The target is a recombinase domain-containing protein from Flavobacterium, possibly a single domain of it: MINAALKKKIVTTLGKQYSGKIIEYLNKNGVYNQKGEPYSASSIQNIVGGRKNETVESHILNLLASEQKRLKLLKIKKSKIIKNK

The starting binder is a nanobody, numbered sequentially along its chain: QVQLVESGGGLVQAGGSLRLSCAASRSDVRLISIGWYRQAPGKQRELVADIFLEALTDYADSVKGRFTIARDNAKNTAYLQMNSLKPEDTAVYYCNAHDRSNLGEELWGQGTQVTVSS

Predicted complex (target, then binder):
Amino acid sequence: MINAALKKKIVTTLGKQYSGKIIEYLNKNGVYNQKGEPYSASSIQNIVGGRKNETVESHILNLLASEQKRLKLLKIKKSKIIKNK
Amino acid sequence: QVQLVESGGGLVQAGGSLRLSCAASRSDVRLISIGWYRQAPGKQRELVADIFLEALTDYADSVKGRFTIARDNAKNTAYLQMNSLKPEDTAVYYCNAHDRSNLGEELWGQGTQVTVSS
């Protein structure tokens, strides 16, 4: 289950529109609800709020890791431009 | 059973530097986060720094700009570089980590003493 500390990191990494980013990532990875449809925003918000769903939780962690790597690379590129080294 | 093995504490003069290390005892463990808390005598344990997943760092305001946390995921190890140390940094420093398999189950190190003399 996602606790408050992990929810805060989700919002910090993905922003206030985290539900849409999570849904897009799940769709890209072929992860759908039990009806075979995309997860709703309210379902994602419930899971992020503590409703148990181990499959979605694992994909959220993968998305966070991927986004952090992307953001880190952007910072490195900016830093090299500023330092001119 | 996963244990956190800590090293790098000690006595240093104000303005000096120390580097703390924290390593998971098993190479197959995956940690969501790893970091340090500290506790001075008579005070509550407080977050010093942590690193979540790949790169999301959080620092106590009192250490920003002086301390840097990094992790080496290949070695399941985190490092805390502590520069410009002050007497108020004197505390027992505890490594803390959260195991990915149990979605934030806490692990704690034994603690290491850091003493900064004036």

All structures here are modeled, so every effect on binding is a prediction rather than a measurement.

## Variant 1

F52D/E54I/L103Y changes two binder loops. In CDR2, F52 rests against target L6, K9 and L64, while E54 touches A65 and K69 and makes a backbone hydrogen bond to Q68. In CDR3, L103 meets target M1 and I2.

Predicted binding is weaker than that of the template, the best design so far, which is still the starting nanobody. No reliable pose emerges, though placing charged aspartate between leucines is a plausible cost.

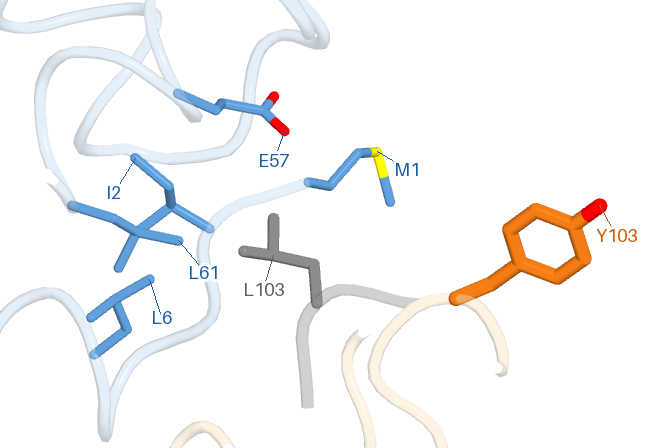
L103Y, laid onto the earlier pose near target M1, I2 and L6, with the old side chain gray, the new one orange and target residues blue. Only one of the repeated predictions is pictured each time, with dashes for its possible hydrogen bonds; the discussion ignores those that don't recur across predictions.

## Variant 2

In I32H/F52W/L56P, the replaced I32 of CDR1 grazes target L61, F52 covers L6, K9 and L64, and L56 leans on K9.

This variant performs worse than the template in the prediction, and its placement is uncertain. Tryptophan may be too bulky, or proline may distort CDR2.

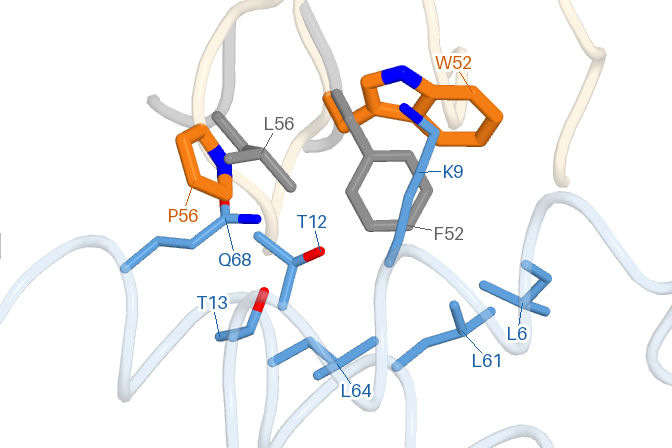
F52W/L56P, laid onto the earlier pose near target L6, K9 and L64.

## Variant 3

D50Q/F52I/L53Y stays within CDR2. D50 has no consistent contact, while F52 and L53 share target L64, with L53 also reaching A65.

The variant is expected to bind worse. The model cannot place it with confidence, perhaps because two neighboring hydrophobic side chains change shape at once.

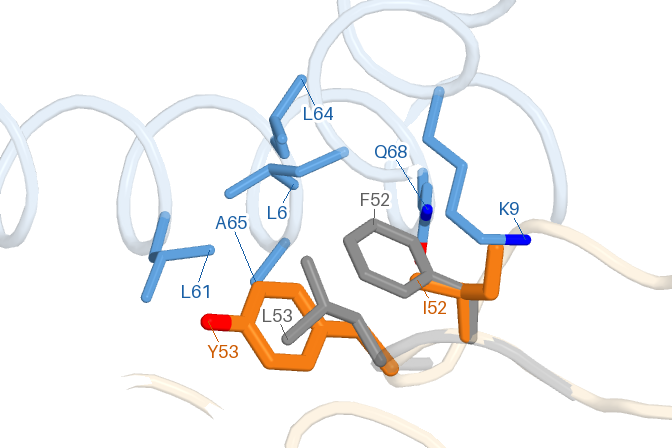
F52I/L53Y, laid onto the earlier pose near target L6, L64 and A65.

## Variant 4

I32V/A55H/L56H alters I32, which brushes target L61, and L56, which contacts K9. A55 touches target K72 and makes a backbone hydrogen bond to Q68.

The modeled interface is plausibly less stable. There is no dependable pose to inspect, but polar histidines may be poor partners for the lysines' hydrocarbon stems.

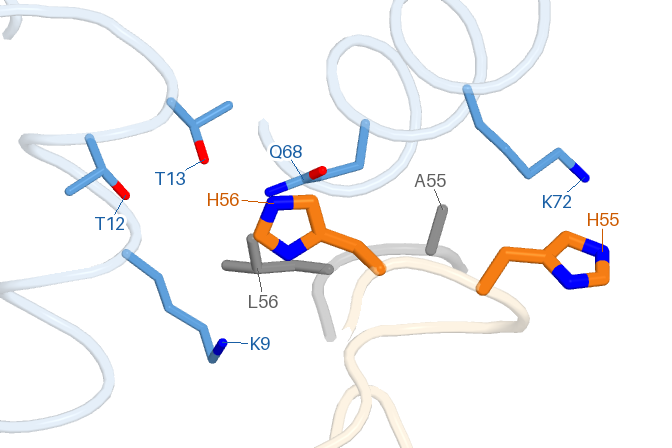
A55H/L56H near target K9, Q68 and K72.

## Variant 5

F52L/L53M/L103V keeps all three positions hydrophobic. The original F52 and L53 meet around target L64, and L103 lies against M1 and I2.

Swap these in and the nanobody ends up a weaker predicted binder, with an unresolved pose. Shape may matter here as well as hydrophobicity.

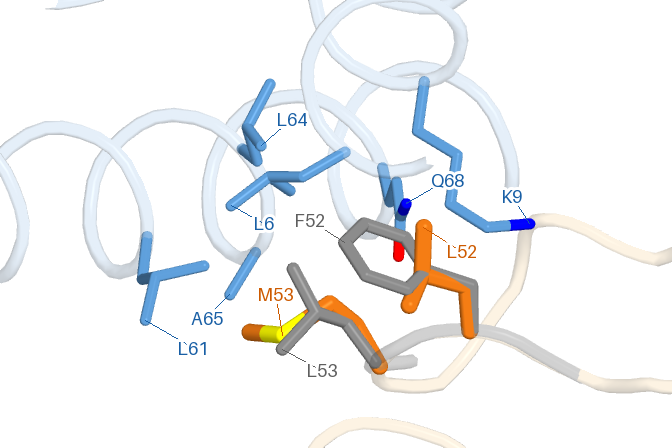
F52L/L53M, laid onto the earlier pose near target L6, L64 and A65.

## Variant 6

E54S/A55S/R100F replaces the two CDR2 residues whose backbones bond to target Q68. It also removes R100 of CDR3, which lies on target L61 and hydrogen-bonds to N62.

Computed binding is weaker than the template's, and no pose is trustworthy. Phenylalanine cannot reproduce arginine's hydrogen bond, although the serines could also contribute.

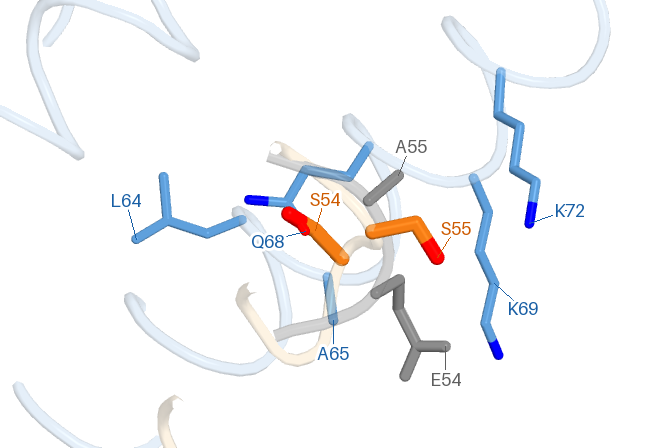
E54S/A55S, laid onto the earlier pose near target A65, Q68 and K72.

## Variant 7

In A55F/S101R/L103I, the outgoing A55 contacts target Q68 and K72, S101 has no regular partner, and L103 touches M1 and I2.

The variant is predicted to perform better and becomes the template. F55 keeps the backbone bond and lies against both Q68 and K72. I103 adds target L6 and E57 to its contacts, while R101 stays unengaged. Nearby, binder G104 gains a backbone-to-backbone hydrogen bond with target M1, and L53 reaches Q68, though E54 loses A65 and K69. Broader nonpolar coverage probably helps, but no single substitution can take the credit.

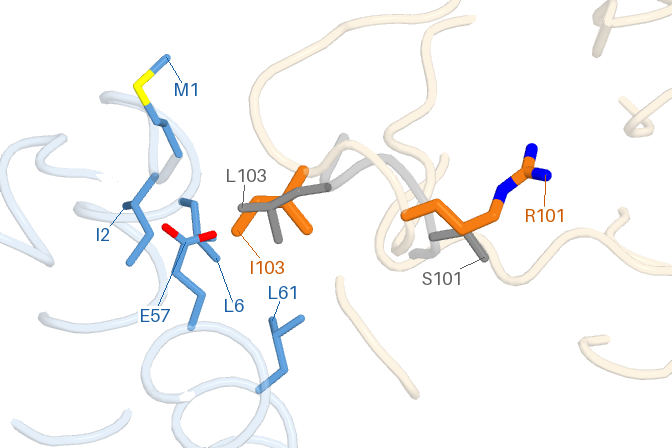
S101R/L103I near target M1, I2, L6 and E57.

## Variant 8

E54L replaces a glutamate whose only remaining contact is its backbone bond to target Q68.

This variant is predicted to bind better, and it is carried forward. L54 preserves the bond and recovers contact with target A65 and K69, although L53 loses Q68. Despite the lysine's charge, this spot seems to prefer a nonpolar side chain that can cover its stem and the adjacent alanine.

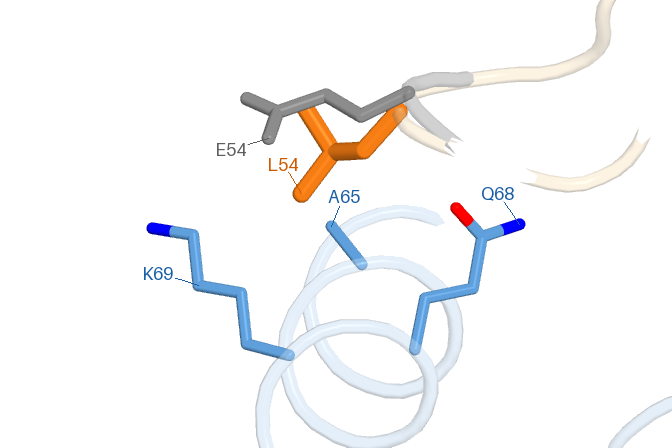
E54L beside target A65, Q68 and K69.

## Variant 9

L53G/F55A/L56M changes three hydrophobic CDR2 residues. In the current template, L53 contacts target L64 and A65, F55 spans Q68, K69 and K72, and L56 touches T12.

The interface is predicted to be far less stable, with no convincing pose. Glycine and alanine probably leave too little side chain against the target helix.

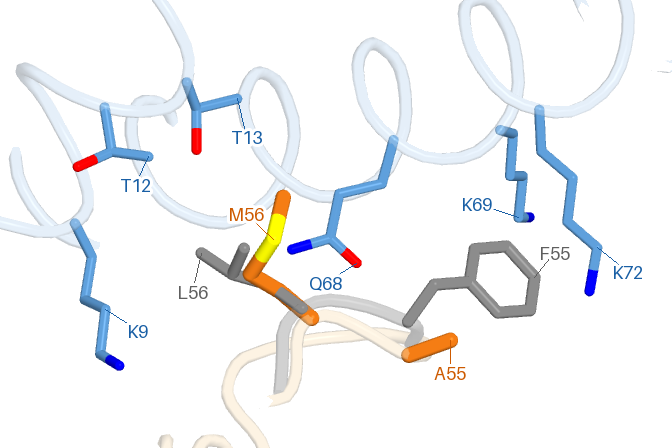
F55A/L56M, laid onto the earlier pose near target T12, Q68 and K72.

## Variant 10

L54E/I103L/E105K reverts two positions and reverses a CDR3 charge. L54 covers target A65 and K69, I103 meets M1, I2 and E57, and E105 has no stable contact.

The result is a much weaker predicted binder. E54 keeps only its backbone bond, L103 shifts to target L6 and L61, and K105 finds no partner. New contacts from binder L53 to Q68 and H98 to N3 evidently do not compensate. Undoing E54L likely explains part of the drop.

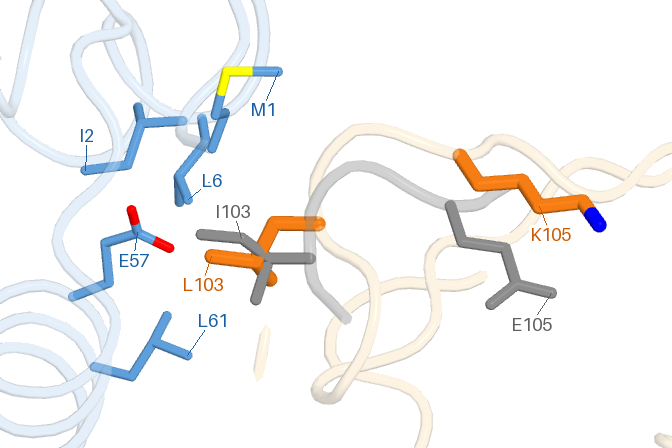
I103L/E105K, with target M1, I2, L6, E57 and L61.

## Variant 11

I32V/F55L/D58Q alters I32 on target L61, F55 along Q68, K69 and K72, and D58, which only skims K9.

Modeled binding is far weaker than the template's, and the pose shifts. V32 still reaches L61, but L55 and Q58 have no lasting contacts. Also gone are binder D50's salt bridge to target K9, L53's contact with A65 and L56's with T12. The ring at 55 may help seat the whole loop, though it was not changed alone.

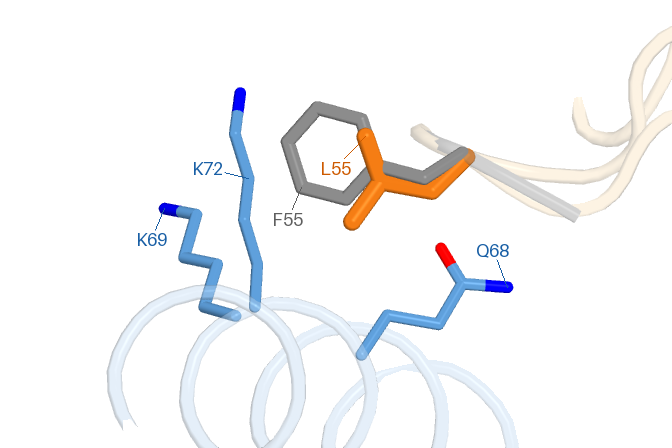
F55L near target Q68, K69 and K72.

## Variant 12

E105K now comes on its own, at a position with no persistent target contact.

It performs on par with the template in the prediction, so the template stays. K105 is likewise unengaged, which suggests that the two reversions caused the drop in variant 10.

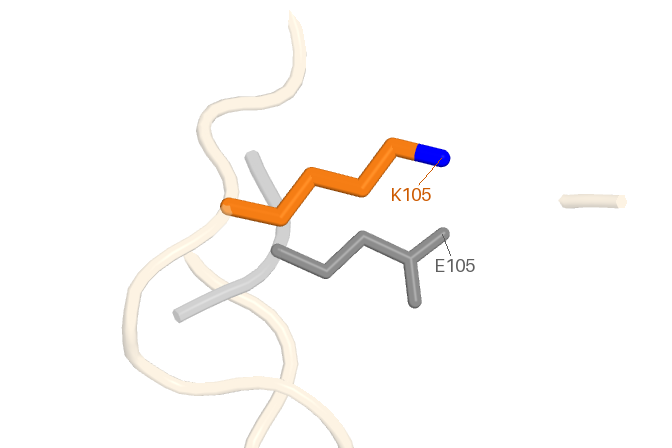
E105K, with no target residue close enough to be drawn.

## Variant 13

F52L removes the ring that sits against target L6, K9 and L64, at a residue that also makes a backbone bond to Q68.

The variant is expected to bind far worse. The nanobody adopts a different pose, with L52 against target L73. This single substitution suggests that leucine cannot fill the space the flat ring occupies between two helices.

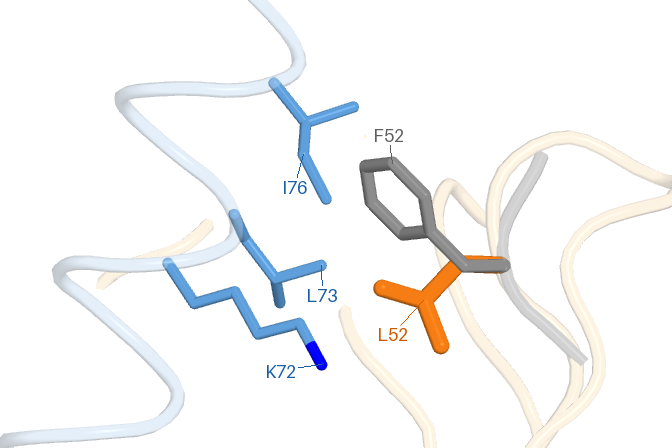
F52L near target K72, L73 and I76, with the old binder laid onto the new pose.

## Variant 14

D50W/F52W/D58E changes three residues around target K9. D50 forms a salt bridge with it, F52 lies against it, and D58 just reaches it.

The computed interface is much less stable, and no pose is well supported. Tryptophan cannot form the salt bridge, and two such large rings may crowd the site.

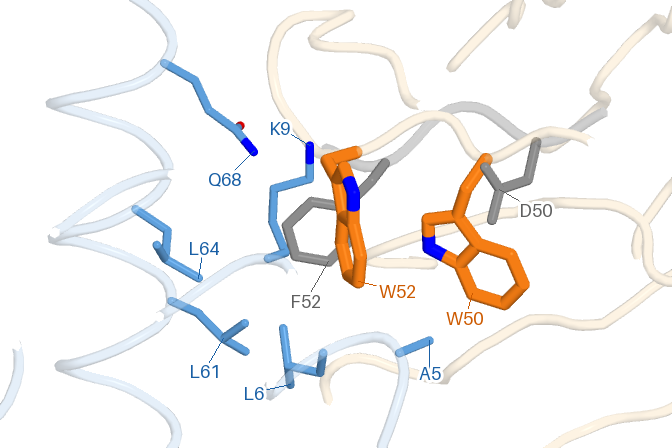
D50W/F52W near target L6, K9 and L64.

## Variant 15

E106Q neutralizes a CDR3 residue that has no sustained contact with the target.

With this swap, the nanobody is predicted to bind much like the template, which is retained. Q106 also lacks a partner, and binder L56 loses target T12 without evident cost.

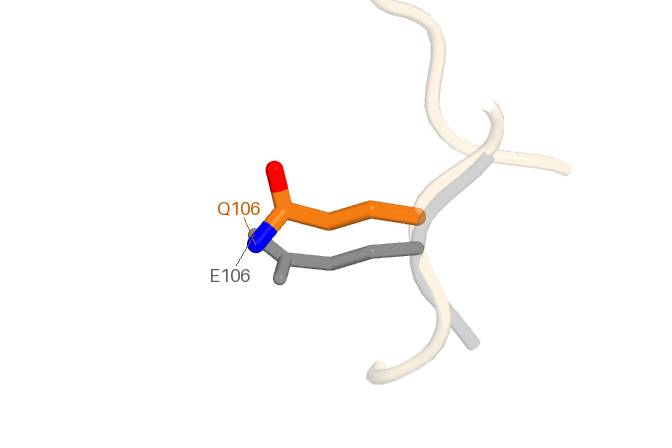
E106Q, with no target residue near enough to show.

## Variant 16

R30S/H98D/E106Q changes R30 in CDR1 and E106, neither of which engages the target, along with H98, which grazes target N3.

Predicted binding is stronger, making this the new template. S30 and D98 have no consistent contacts, and Q106 only brushes N3. Binder I103 trades its packing against target M1 for a backbone-to-backbone hydrogen bond and gains L61. Since E106Q alone made little difference, R30S or H98D probably matters, perhaps indirectly. The new side chains' own contacts do not explain the gain.

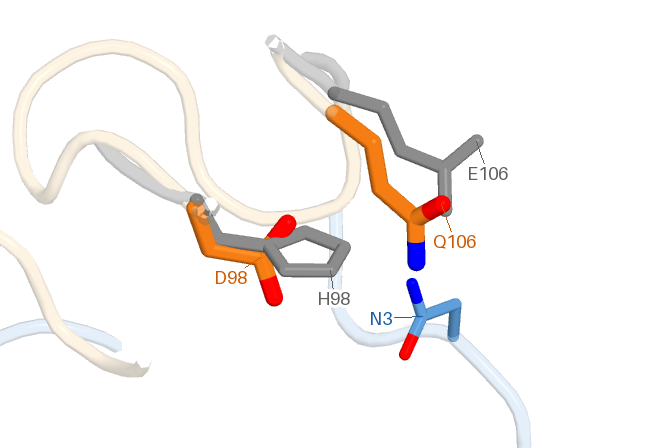
H98D/E106Q near target N3.

## Variant 17

F52Q puts a polar amide in place of the ring contacting target L6, K9 and L64.

The variant performs worse in the model and is set aside. The pose changes, leaving Q52 against target N62. Like leucine, glutamine apparently cannot stand in for the ring.

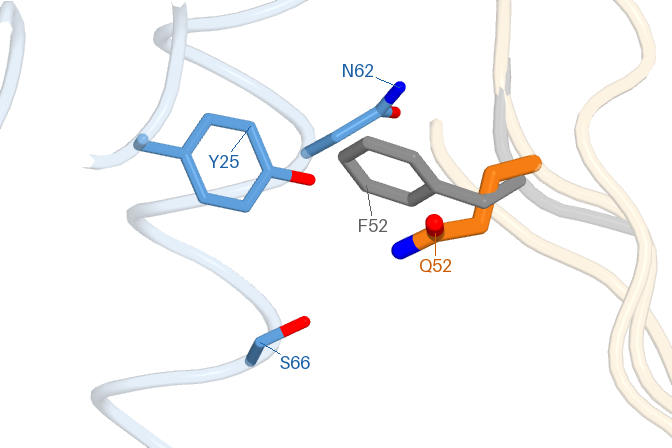
F52Q near target Y25, N62 and S66, with the old binder laid onto the new pose.

## Variant 18

I32L/F55Q/R100Q involves all three loops. I32 touches target L61, and F55 spans Q68, K69 and K72. R100 lies on L61 and now hydrogen-bonds to S58, including its backbone, and to N62.

Binding is predicted to be far worse. In a different pose, L32 only skims target K9 and Q68, and neither glutamine holds a contact. Losing both the ring and arginine's hydrogen bonds probably removes too much support.

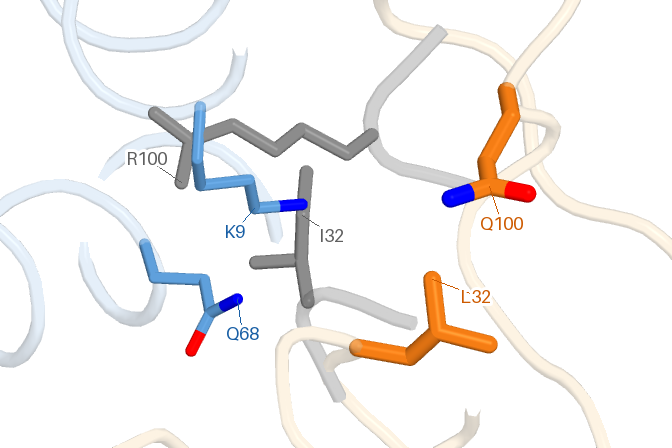
I32L/R100Q with target K9 and Q68, the old binder laid onto the new pose.

## What the predictions favor

The best design is variant 16, carrying R30S/E54L/A55F/H98D/S101R/L103I/E106Q. Its predicted binding is far better than the starting nanobody's, with moderate confidence in the interface.

Its sequence is: QVQLVESGGGLVQAGGSLRLSCAASRSDVSLISIGWYRQAPGKQRELVADIFLLFLTDYADSVKGRFTIARDNAKNTAYLQMNSLKPEDTAVYYCNADDRRNIGEQLWGQGTQVTVSS

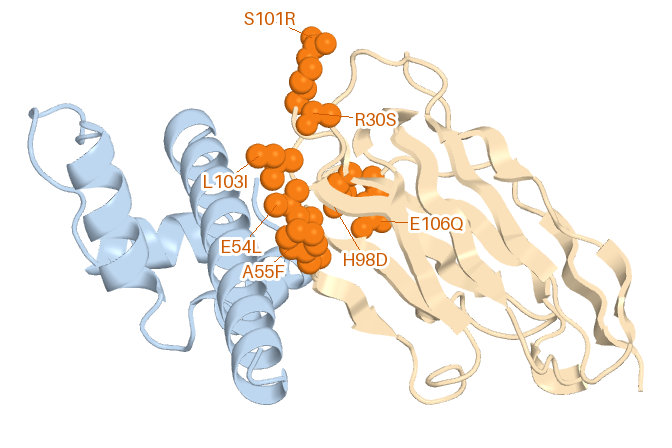
The final complex, with the target pale blue, the binder pale orange and side chains that differ from the start as orange spheres.

The predictions favor a hydrophobic CDR2, with phenylalanine at 52 against target L6, K9 and L64, and leucine at 54 over A65 and K69. These two preferences rest on single substitutions. Evidence from combined changes supports L53 on target L64 and A65, and an aromatic ring at 55 along Q68, K69 and K72. The backbones of 52, 54 and 55 all bond to target Q68.

Around this core, the models favor keeping acidic D50 paired with target K9, and R100 bonded to S58 and N62. Nonpolar I32 and I103 flank target L61, with the backbone of I103 bonding to M1.

The predictions argue against replacing F52, even with another hydrophobic residue, and against returning glutamate to 54. Less certainly, they disfavor shrinking 53 or 55 and removing the charge at 50 or 100. Positions 105 and 106 appear tolerant of the charge changes tried.